Designing a small binder for MoaE

The surface this binder covers spans a pair of helices, some strands and the loops between them, and mixes exposed aromatic rings with charged side chains. It belongs to the molybdenum cofactor biosynthesis protein MoaE from Methanomicrobia, and the sequence shown may be one domain of that protein.

Target sequence: MISVTRDDFDVNAVIDRVRRPDMGALVTFLGVVRDDGIEEMDLEAYEEIATKEMETIRDEAFANYPIEAVEIIHRIGRLRVGENILLIVVGAGHRKEAFSACEYILERIKQSVPIWKKEFGMDGSERWVPGEYPGGDA

Starting binder, 65 residues: QEREEAIRELRRELVRYMKENPEVLEEGEDGMSPAEKFQKLSELLEEMPDSGLTPEEIFDEFINQ

Backbone model:
């Protein structure tokens, strides 16, 4: 299932939906609002295109990796520190392909899915966050 | 359906451009959010995929003025 939603999700319920006897590995990425000196985050999207792009990314993952299932849920709207943002669950026969596909999906979402984040600082400031690359030099 | 592929590729380039260029994320005097800017440009790309302009040029022509 690929979803862009304002509703929170139950991580264990999603994992249980993916679980099958032929899977030796389920790899889960859970993105949450981190306390970087902010109080809240607002995520905005062009929802139709965001959903279509995530479906394309899922299809790419199936084409490039020997995996059995993919679920992606991306939240939008106003979220507080500690709230869920993004869940990726990949089910595969073995762990290497599940990890590789999950990493591929995450990086592609960051690059090409039209969802933007606005942060609200403790000082009342507001700013849209530029694209992040966790390993890159700023 | 080659046209649809071209639109999707241009759209991806537009998303990448907007995410890599922090100044384009600012809600200038027109008050347009990044999502609103993207929606406007995405609709234009669907109507004129053969403009010959890069995503940066399209953004500058129709958003930054």
């Amino acid at each position: 299932m690929i979803s862009v939603t304002r509703d929170d999700f139950d991580v264990n319920a999603v994992i249980d939906r993916v679980r099958r006897p032929d899977m030796g590995a389920l790899v889960t990425f859970l993105g949450v609002v981190r306390d970087d000196g902010i109080e809240e985050m607002d995520l905005e999207a062009y929802e139709e295109i965001a959903t279509k792009e995530m479906e394309t990314i899922r299809d790419e993952a199936f084409a490039n990796y020997p995996i059995e299932a993919v679920e992606i849920i991306h939240r939008i709207g106003r979220l507080r520190v500690g709230e869920n943002i993004l869940l990726i669950v990949v089910g595969a026969g073995h762990r290497k392909e599940a990890f590789s596909a999950c990493e591929y999906i995450l990086e592609r979402i960051k690059q090409s899915v039209p969802i933007w984040k606005k942060e609200f600082g403790m000082d009342g400031s507001e700013r849209w966050v530029p694209g992040e690359y966790p390993g890159g030099d700023a | 359906q080659e046209r649809e592929e071209a639109i999707r590729e241009l759209r991806r380039e537009l998303v990448r451009y907007m995410k890599e260029n922090p100044e384009v994320l600012e809600e200038g005097e027109d008050g347009m959010s990044p999502a609103e800017k993207f929606q406007k440009l995405s609709e234009l790309l669907e109507e004129m995929p053969d403009s010959g302009l890069t995503p940066e040029e399209i953004f500058d022509e129709f958003i930054n003025q």

The binder's first helix lies across the target's I49, E53, S112 and P114. A loop then passes the target's W128 and P130, and the second helix meets its E44, Y46 and W116. All structures here are computed, as is every verdict on whether binding rises, falls or holds. Each variant is built on the running best and compared with it, and substitutions always refer to the binder.

1. Is a colleague right to suspect that E46→I binds more poorly than the running best? Result: No, predicted binding is comparable. The binder's E46, in the second helix, only grazes the target's I49, and isoleucine finds no lasting partner. A greasier side chain probably offers little this far out on the rim. The starting design stays.

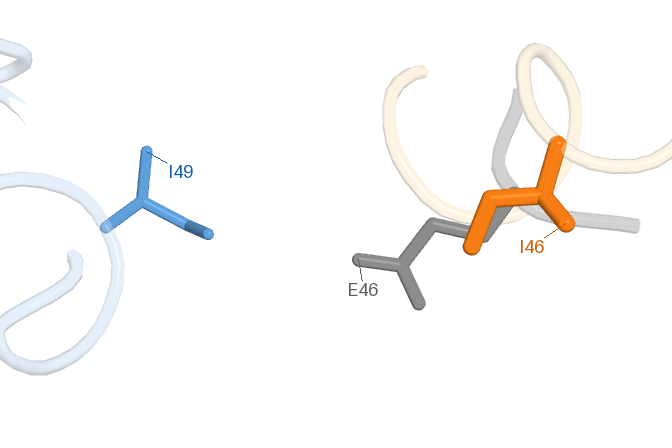
E46→I near the target's I49, with the old side chain gray, the new one orange and target residues blue. In every panel, a dashed line is a polar contact in that particular model; the text goes by what most predictions agree on, which may be fewer bonds.

2. What does Q39→E do to affinity for the target? Result: It leaves predicted affinity about the same. Glutamine and glutamate at this second-helix position both rest against the target's Y46. Their shapes are similar, which may be why the contact survives the added charge. The substitution is not kept.

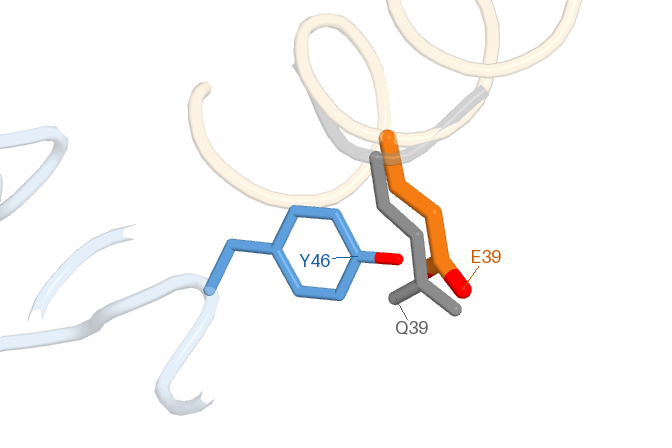
Q39→E beside the target's Y46.

3. Is the R12→K/K19→V variant going to bind worse? Result: Yes, it is predicted to bind worse, and it cannot be placed reliably on the target. In the first helix, the binder's R12 forms a salt bridge with the target's E53, while its K19 hydrogen-bonds to the target backbone at K110 and V113. Valine has no amino group to make those bonds, a plausible cost, though either substitution could be responsible. Both are dropped.

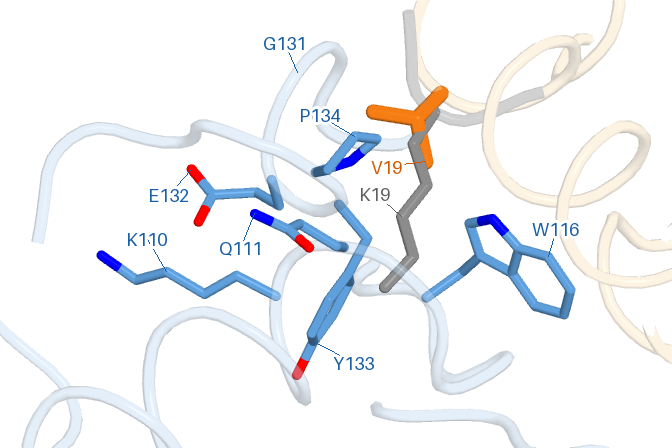
K19→V, with target residues including K110, Q111, W116 and G131.

4. Does R12→V/A35→R hurt or help binding? Result: It helps in the prediction, and this variant becomes the running best. Valine keeps the contact with the target's S112 and removes a positive charge from beside its R108. The salt bridge to the target's E53 passes to the binder's R8, which also reaches E60, though it too lies near R108. In the second helix, R35 retains alanine's contacts with the target's E44 and A45, trades W116 for Y46, and adds a backbone hydrogen bond with E44. The binder's E27 loses its bonds to the target's K118 and W128. The gain cannot be assigned to either substitution alone.

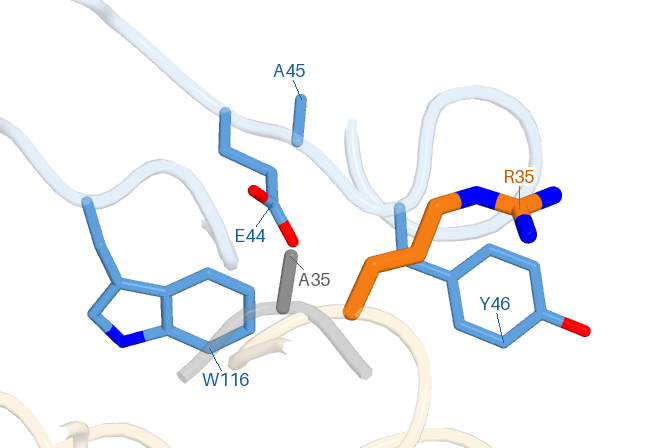
A35→R among the target's E44, A45, Y46 and W116.

5. Would R16→Q/F38→W loosen the binder's grip? Result: Yes, the predicted grip is far weaker, with no dependable binding arrangement. The binder's R16, in the first helix, only brushes the target's Q111, but F38 in the second nestles among the target's Y46, I49, P114 and W116. The larger tryptophan may not fit that hydrophobic hollow, although it is not tested alone. Neither substitution is kept.

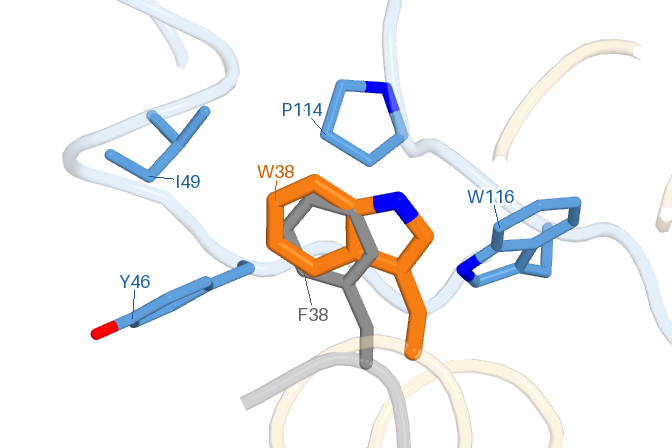
F38→W amid the target's Y46, I49, P114 and W116.

6. Suppose a colleague expects Q39→K to bind more poorly than the running best: would you agree? Result: No, computed binding is comparable. Lysine lies against the target's Y46 as glutamine does, presumably through its hydrocarbon stem. A backbone hydrogen bond between the binder's L25 and the target's W128 disappears without evident cost. The running best is unchanged.

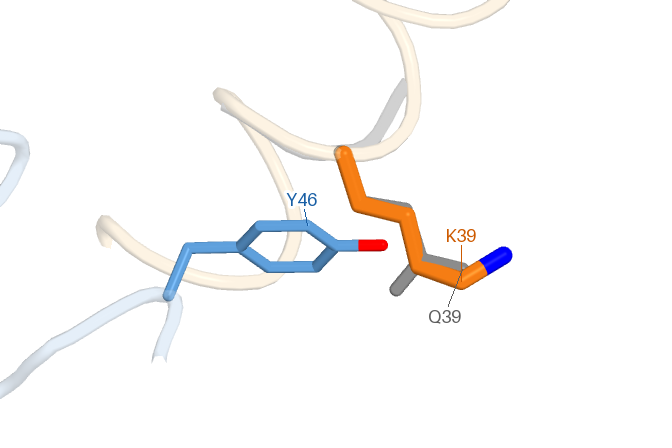
Q39→K next to the target's Y46.

7. How does I63→K affect affinity? Result: It reduces predicted affinity. Neither residue at this third-helix position holds on to the target. Elsewhere, the binder's K19 loses contact with the target's K110 and its hydrogen bond to the I115 backbone, and the L25 bond to W128 goes too. Isoleucine may help support the binder's own fold, which would make the effect indirect. I63 stays.

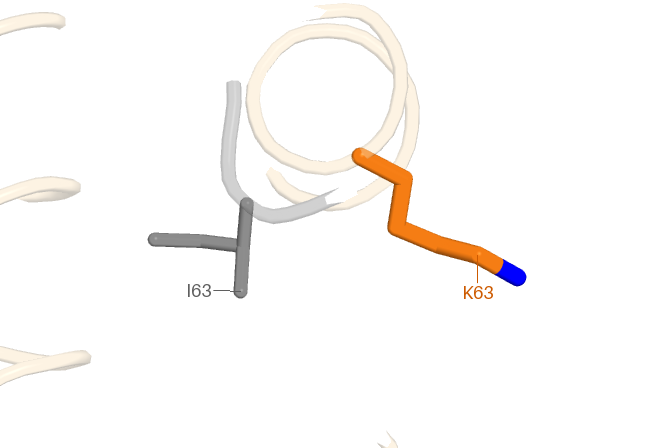
I63→K, with no target residue near enough to be drawn.

8. Will V15→L/F38→L bind the target worse? Result: Yes, far worse by prediction, and no trustworthy complex emerges. The binder's V15, in the first helix, sits against the target's S112 and P114, and F38 meets P114 too. Both replacements are hydrophobic, so shape is the likely problem: leucine is longer than valine and lacks phenylalanine's flat ring. Their separate effects are unknown, and both are discarded.

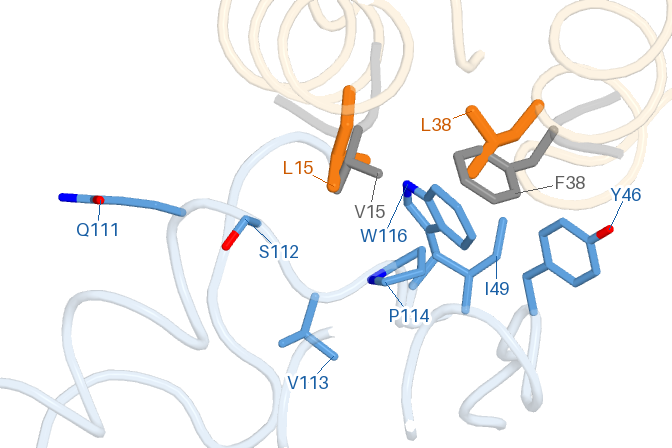
V15→L/F38→L, with target residues including Y46, I49, S112, P114 and W116.

9. Is D30→S/E61→K a help or a hindrance? Result: A predicted help, and the pair joins the running best. Neither the loop position 30 nor the third-helix position 61 has a lasting target contact, before or after, and the binder's L25 loses its backbone bond to the target's W128. The contacts do not explain the gain. Making this acidic binder less negative might favor its fold or its long-range attraction to the target.

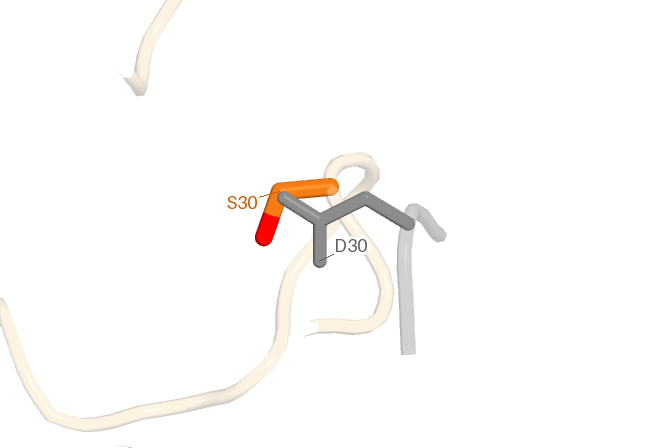
D30→S, too far from the target for any of its residues to appear.

10. If R8→M/R11→E were made, would the binder lose grip? Result: Yes, its modelled grip loosens greatly. Methionine touches the target's I49, K52 and E53 but cannot replace R8's salt bridges to E53 and E60. One turn along the first helix, E11 still meets the target's I49, as R11 does, and the binder's V12 slips off the target's S112. Losing positive charge and adding negative charge near an acidic target helix is a likely cause. The pair is rejected.

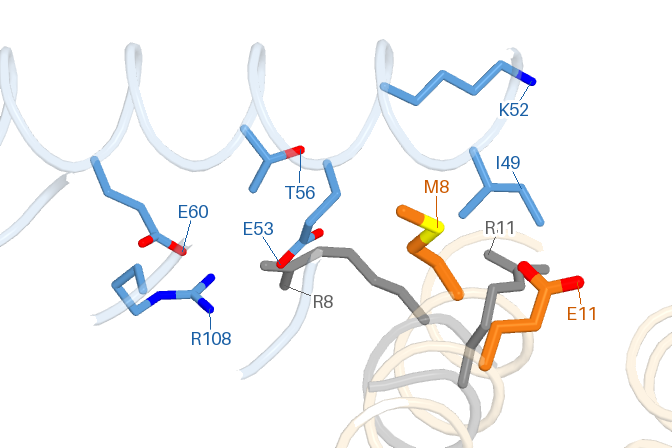
R8→M/R11→E facing the target's I49, K52, E53, T56, E60 and R108.

11. A colleague thinks K19→E/E26→S binds more poorly than the running best. Is that so? Result: Yes, the prediction agrees. The binder's K19 hydrogen-bonds to the target backbone at K110, V113 and I115, where carbonyl oxygens would suit its positive tip. Glutamate gives these up and bonds to the backbone of the target's G131. In the binder's loop, serine loses E26's faint touch on the target's W128. The binder's R35 gains a salt bridge with the target's E44 but loses its backbone bond there. Either substitution may contribute, and neither is kept.

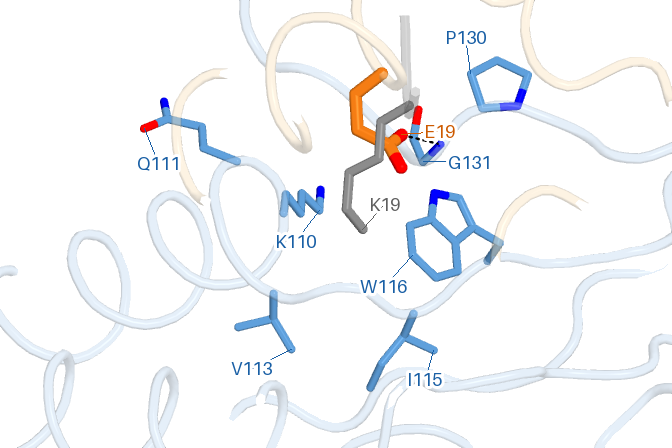
K19→E, with target residues including K110, V113, I115 and G131.

12. What happens to affinity with R8→V? Result: Predicted affinity falls. Arginine reaches from the first helix to pair with the target's E53 and E60 and touch T56, whereas the short, uncharged valine engages nothing. With only this position changed, the result suggests that those salt bridges outweigh any repulsion from the target's R108. R8 stays.

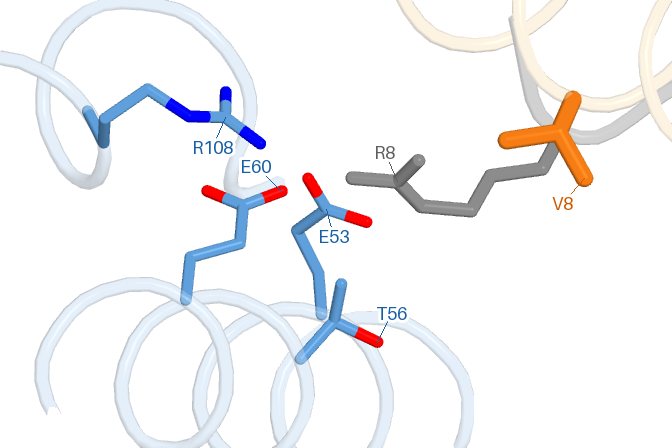
R8→V opposite the target's E53, T56, E60 and R108.

13. Is E26→I going to bind worse? Result: Yes, it is predicted to bind far worse. The binder's E26 only skims the target's W128, and isoleucine makes no persistent contact. So small a loss does not explain so large a drop. A branched, hydrophobic residue might disturb the shape of the binder's loop. E26 is retained.

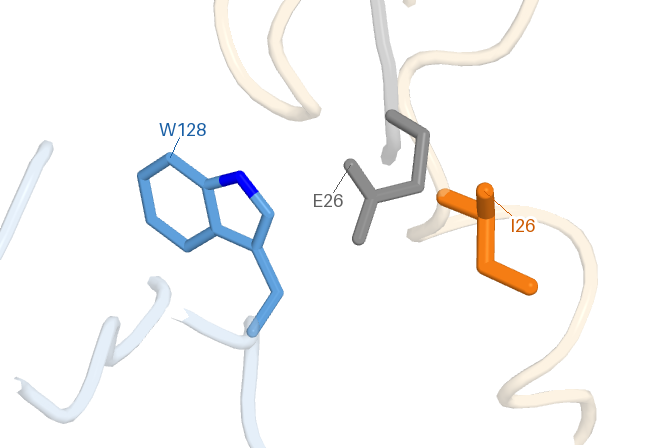
E26→I near the target's W128.

14. Does Q39→K, made on the present running best, hurt or help? Result: It helps predicted binding and is carried forward. Lysine again takes glutamine's place against the target's Y46, with no new contact to account for the gain. The same substitution makes little difference in variant 6, which lacks D30→S/E61→K, so its benefit may depend on the rest of the binder or reflect variation between predictions.

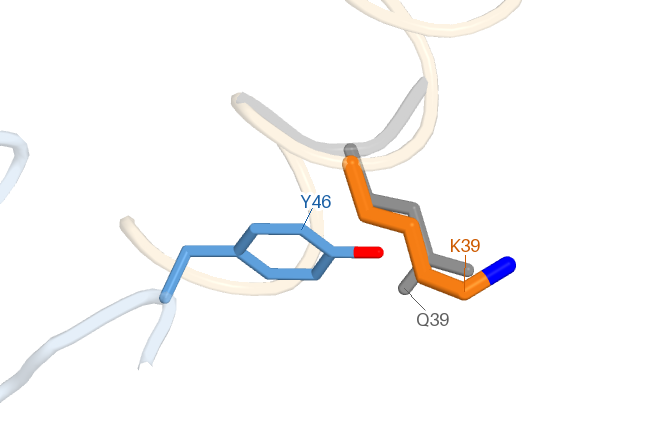
Q39→K alongside the target's Y46.

15. Would V15→P/E26→L weaken the binder's hold? Result: Yes, the expected hold is far weaker, and the binder's position becomes uncertain. Proline lacks the backbone hydrogen a helix needs, so it may distort the first helix just where V15 meets the target's S112 and P114. Leucine replaces a glutamate that now rests on the target's W128, at a position where isoleucine alone fares badly. Either could do the damage, and both are dropped.

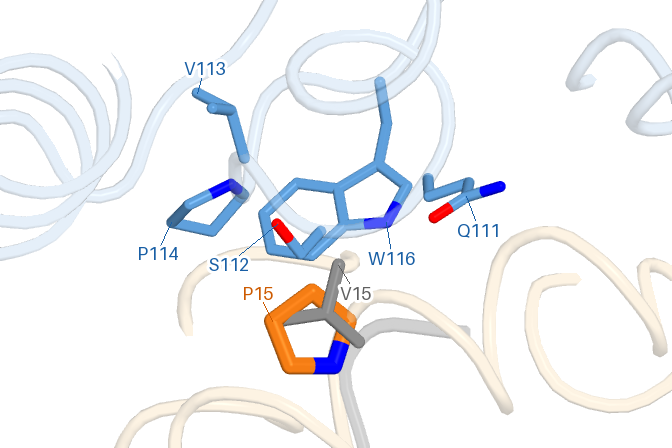
V15→P, with the target's Q111, S112, V113, P114 and W116.

16. Would a colleague be right that R8→K/R35→W binds more poorly than the running best? Result: Yes, far more poorly in the prediction, which yields no convincing placement. Lysine keeps R8's charge but is shorter and may not span the target's E53 and E60. Tryptophan puts a rigid double ring where the flexible R35 lies along the target's E44, A45 and Y46. The two effects cannot be separated, and both arginines stay.

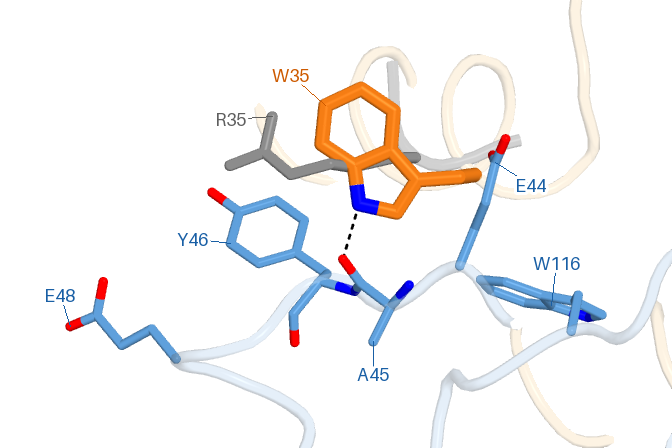
R35→W among the target's E44, A45, Y46, E48 and W116.

17. What does P22→R do to affinity? Result: It sharply reduces predicted affinity. The binder's P22 sits in the loop against the target's W128 and P130. Arginine keeps the P130 contact but leaves W128 and brings its charge near the target's R127. The binder's R35 gains a bond to the target's A45 backbone, while its K19 and P34 lose contacts. Repulsion and a less rigid loop are plausible causes. P22 stays.

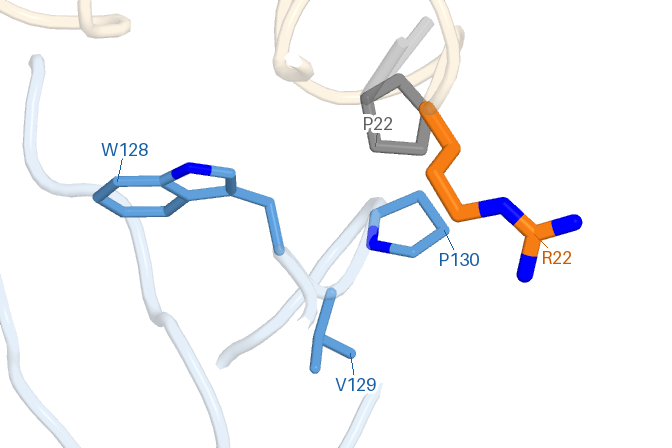
P22→R beside the target's W128, V129 and P130.

18. Will R11→D/L25→Y bind the target worse? Result: Yes, computed binding is far worse. Aspartate scarcely reaches the target's I49, which R11 lies against. In the loop, tyrosine keeps leucine's contacts with the target's W116 and W128 and adds V129 and P130. However, the binder's R8 loses its salt bridge to the target's E60, and its K19 pulls away from K110 and Q111. The acid, the bulkier ring or both may shift the first helix, so a wider contact need not mean a better fit. Neither is kept.

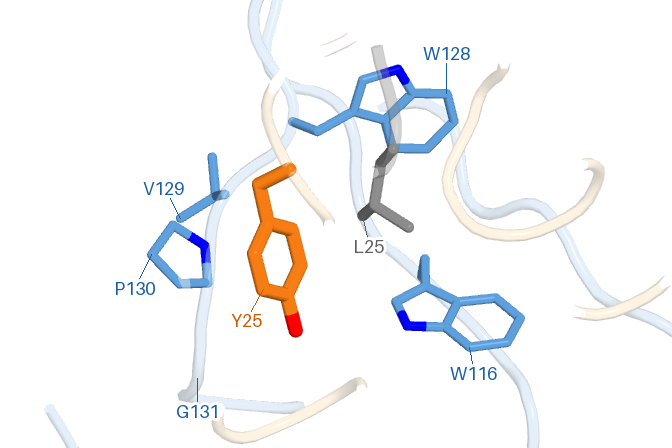
L25→Y, with the target's W116, W128, V129, P130 and G131.

The best design overall is variant 14, carrying R12→V/D30→S/A35→R/Q39→K/E61→K. It is predicted to bind far better than the starting design, and its interface is modelled with confidence.

Final sequence: QEREEAIRELRVELVRYMKENPEVLEEGESGMSPREKFKKLSELLEEMPDSGLTPEEIFDKFINQ

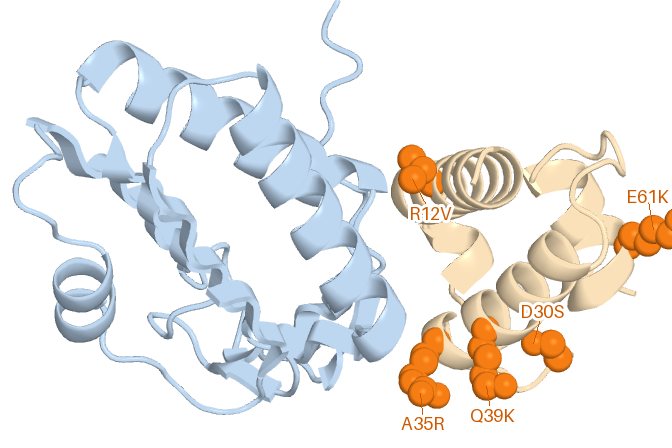
The whole final complex, with the target pale blue, the binder pale orange and the side chains that differ from the start as orange spheres.

The predictions favor a closely fitted hydrophobic center. The binder's F38 sits among the target's Y46, I49, P114 and W116, with compact valines at 12 and 15 against S112 and M18 against W116. The binder's P22, L25 and P34 cover the target's W128. Variants that resize 15, 25 or 38 all fare badly, although each carries a second substitution.

Around that center, the predictions favor long, positive side chains on the binder: R8 for the target's E53 and E60, R11 over I49, K19 for the backbone at K110, V113 and I115, and R35 and K39 beside Y46. Position 39 is the most forgiving of these, and the support for R35 comes together with V12. Away from the interface, S30 and K61 are favored as a pair.

The predictions argue against uncharged residues at binder position 8, arginine at 22 near the target's R127 and, less directly, acids at 11 or 19 and proline in the first helix. They also favor keeping the binder's E26 and I63, which matter more than their slight or absent target contacts would suggest.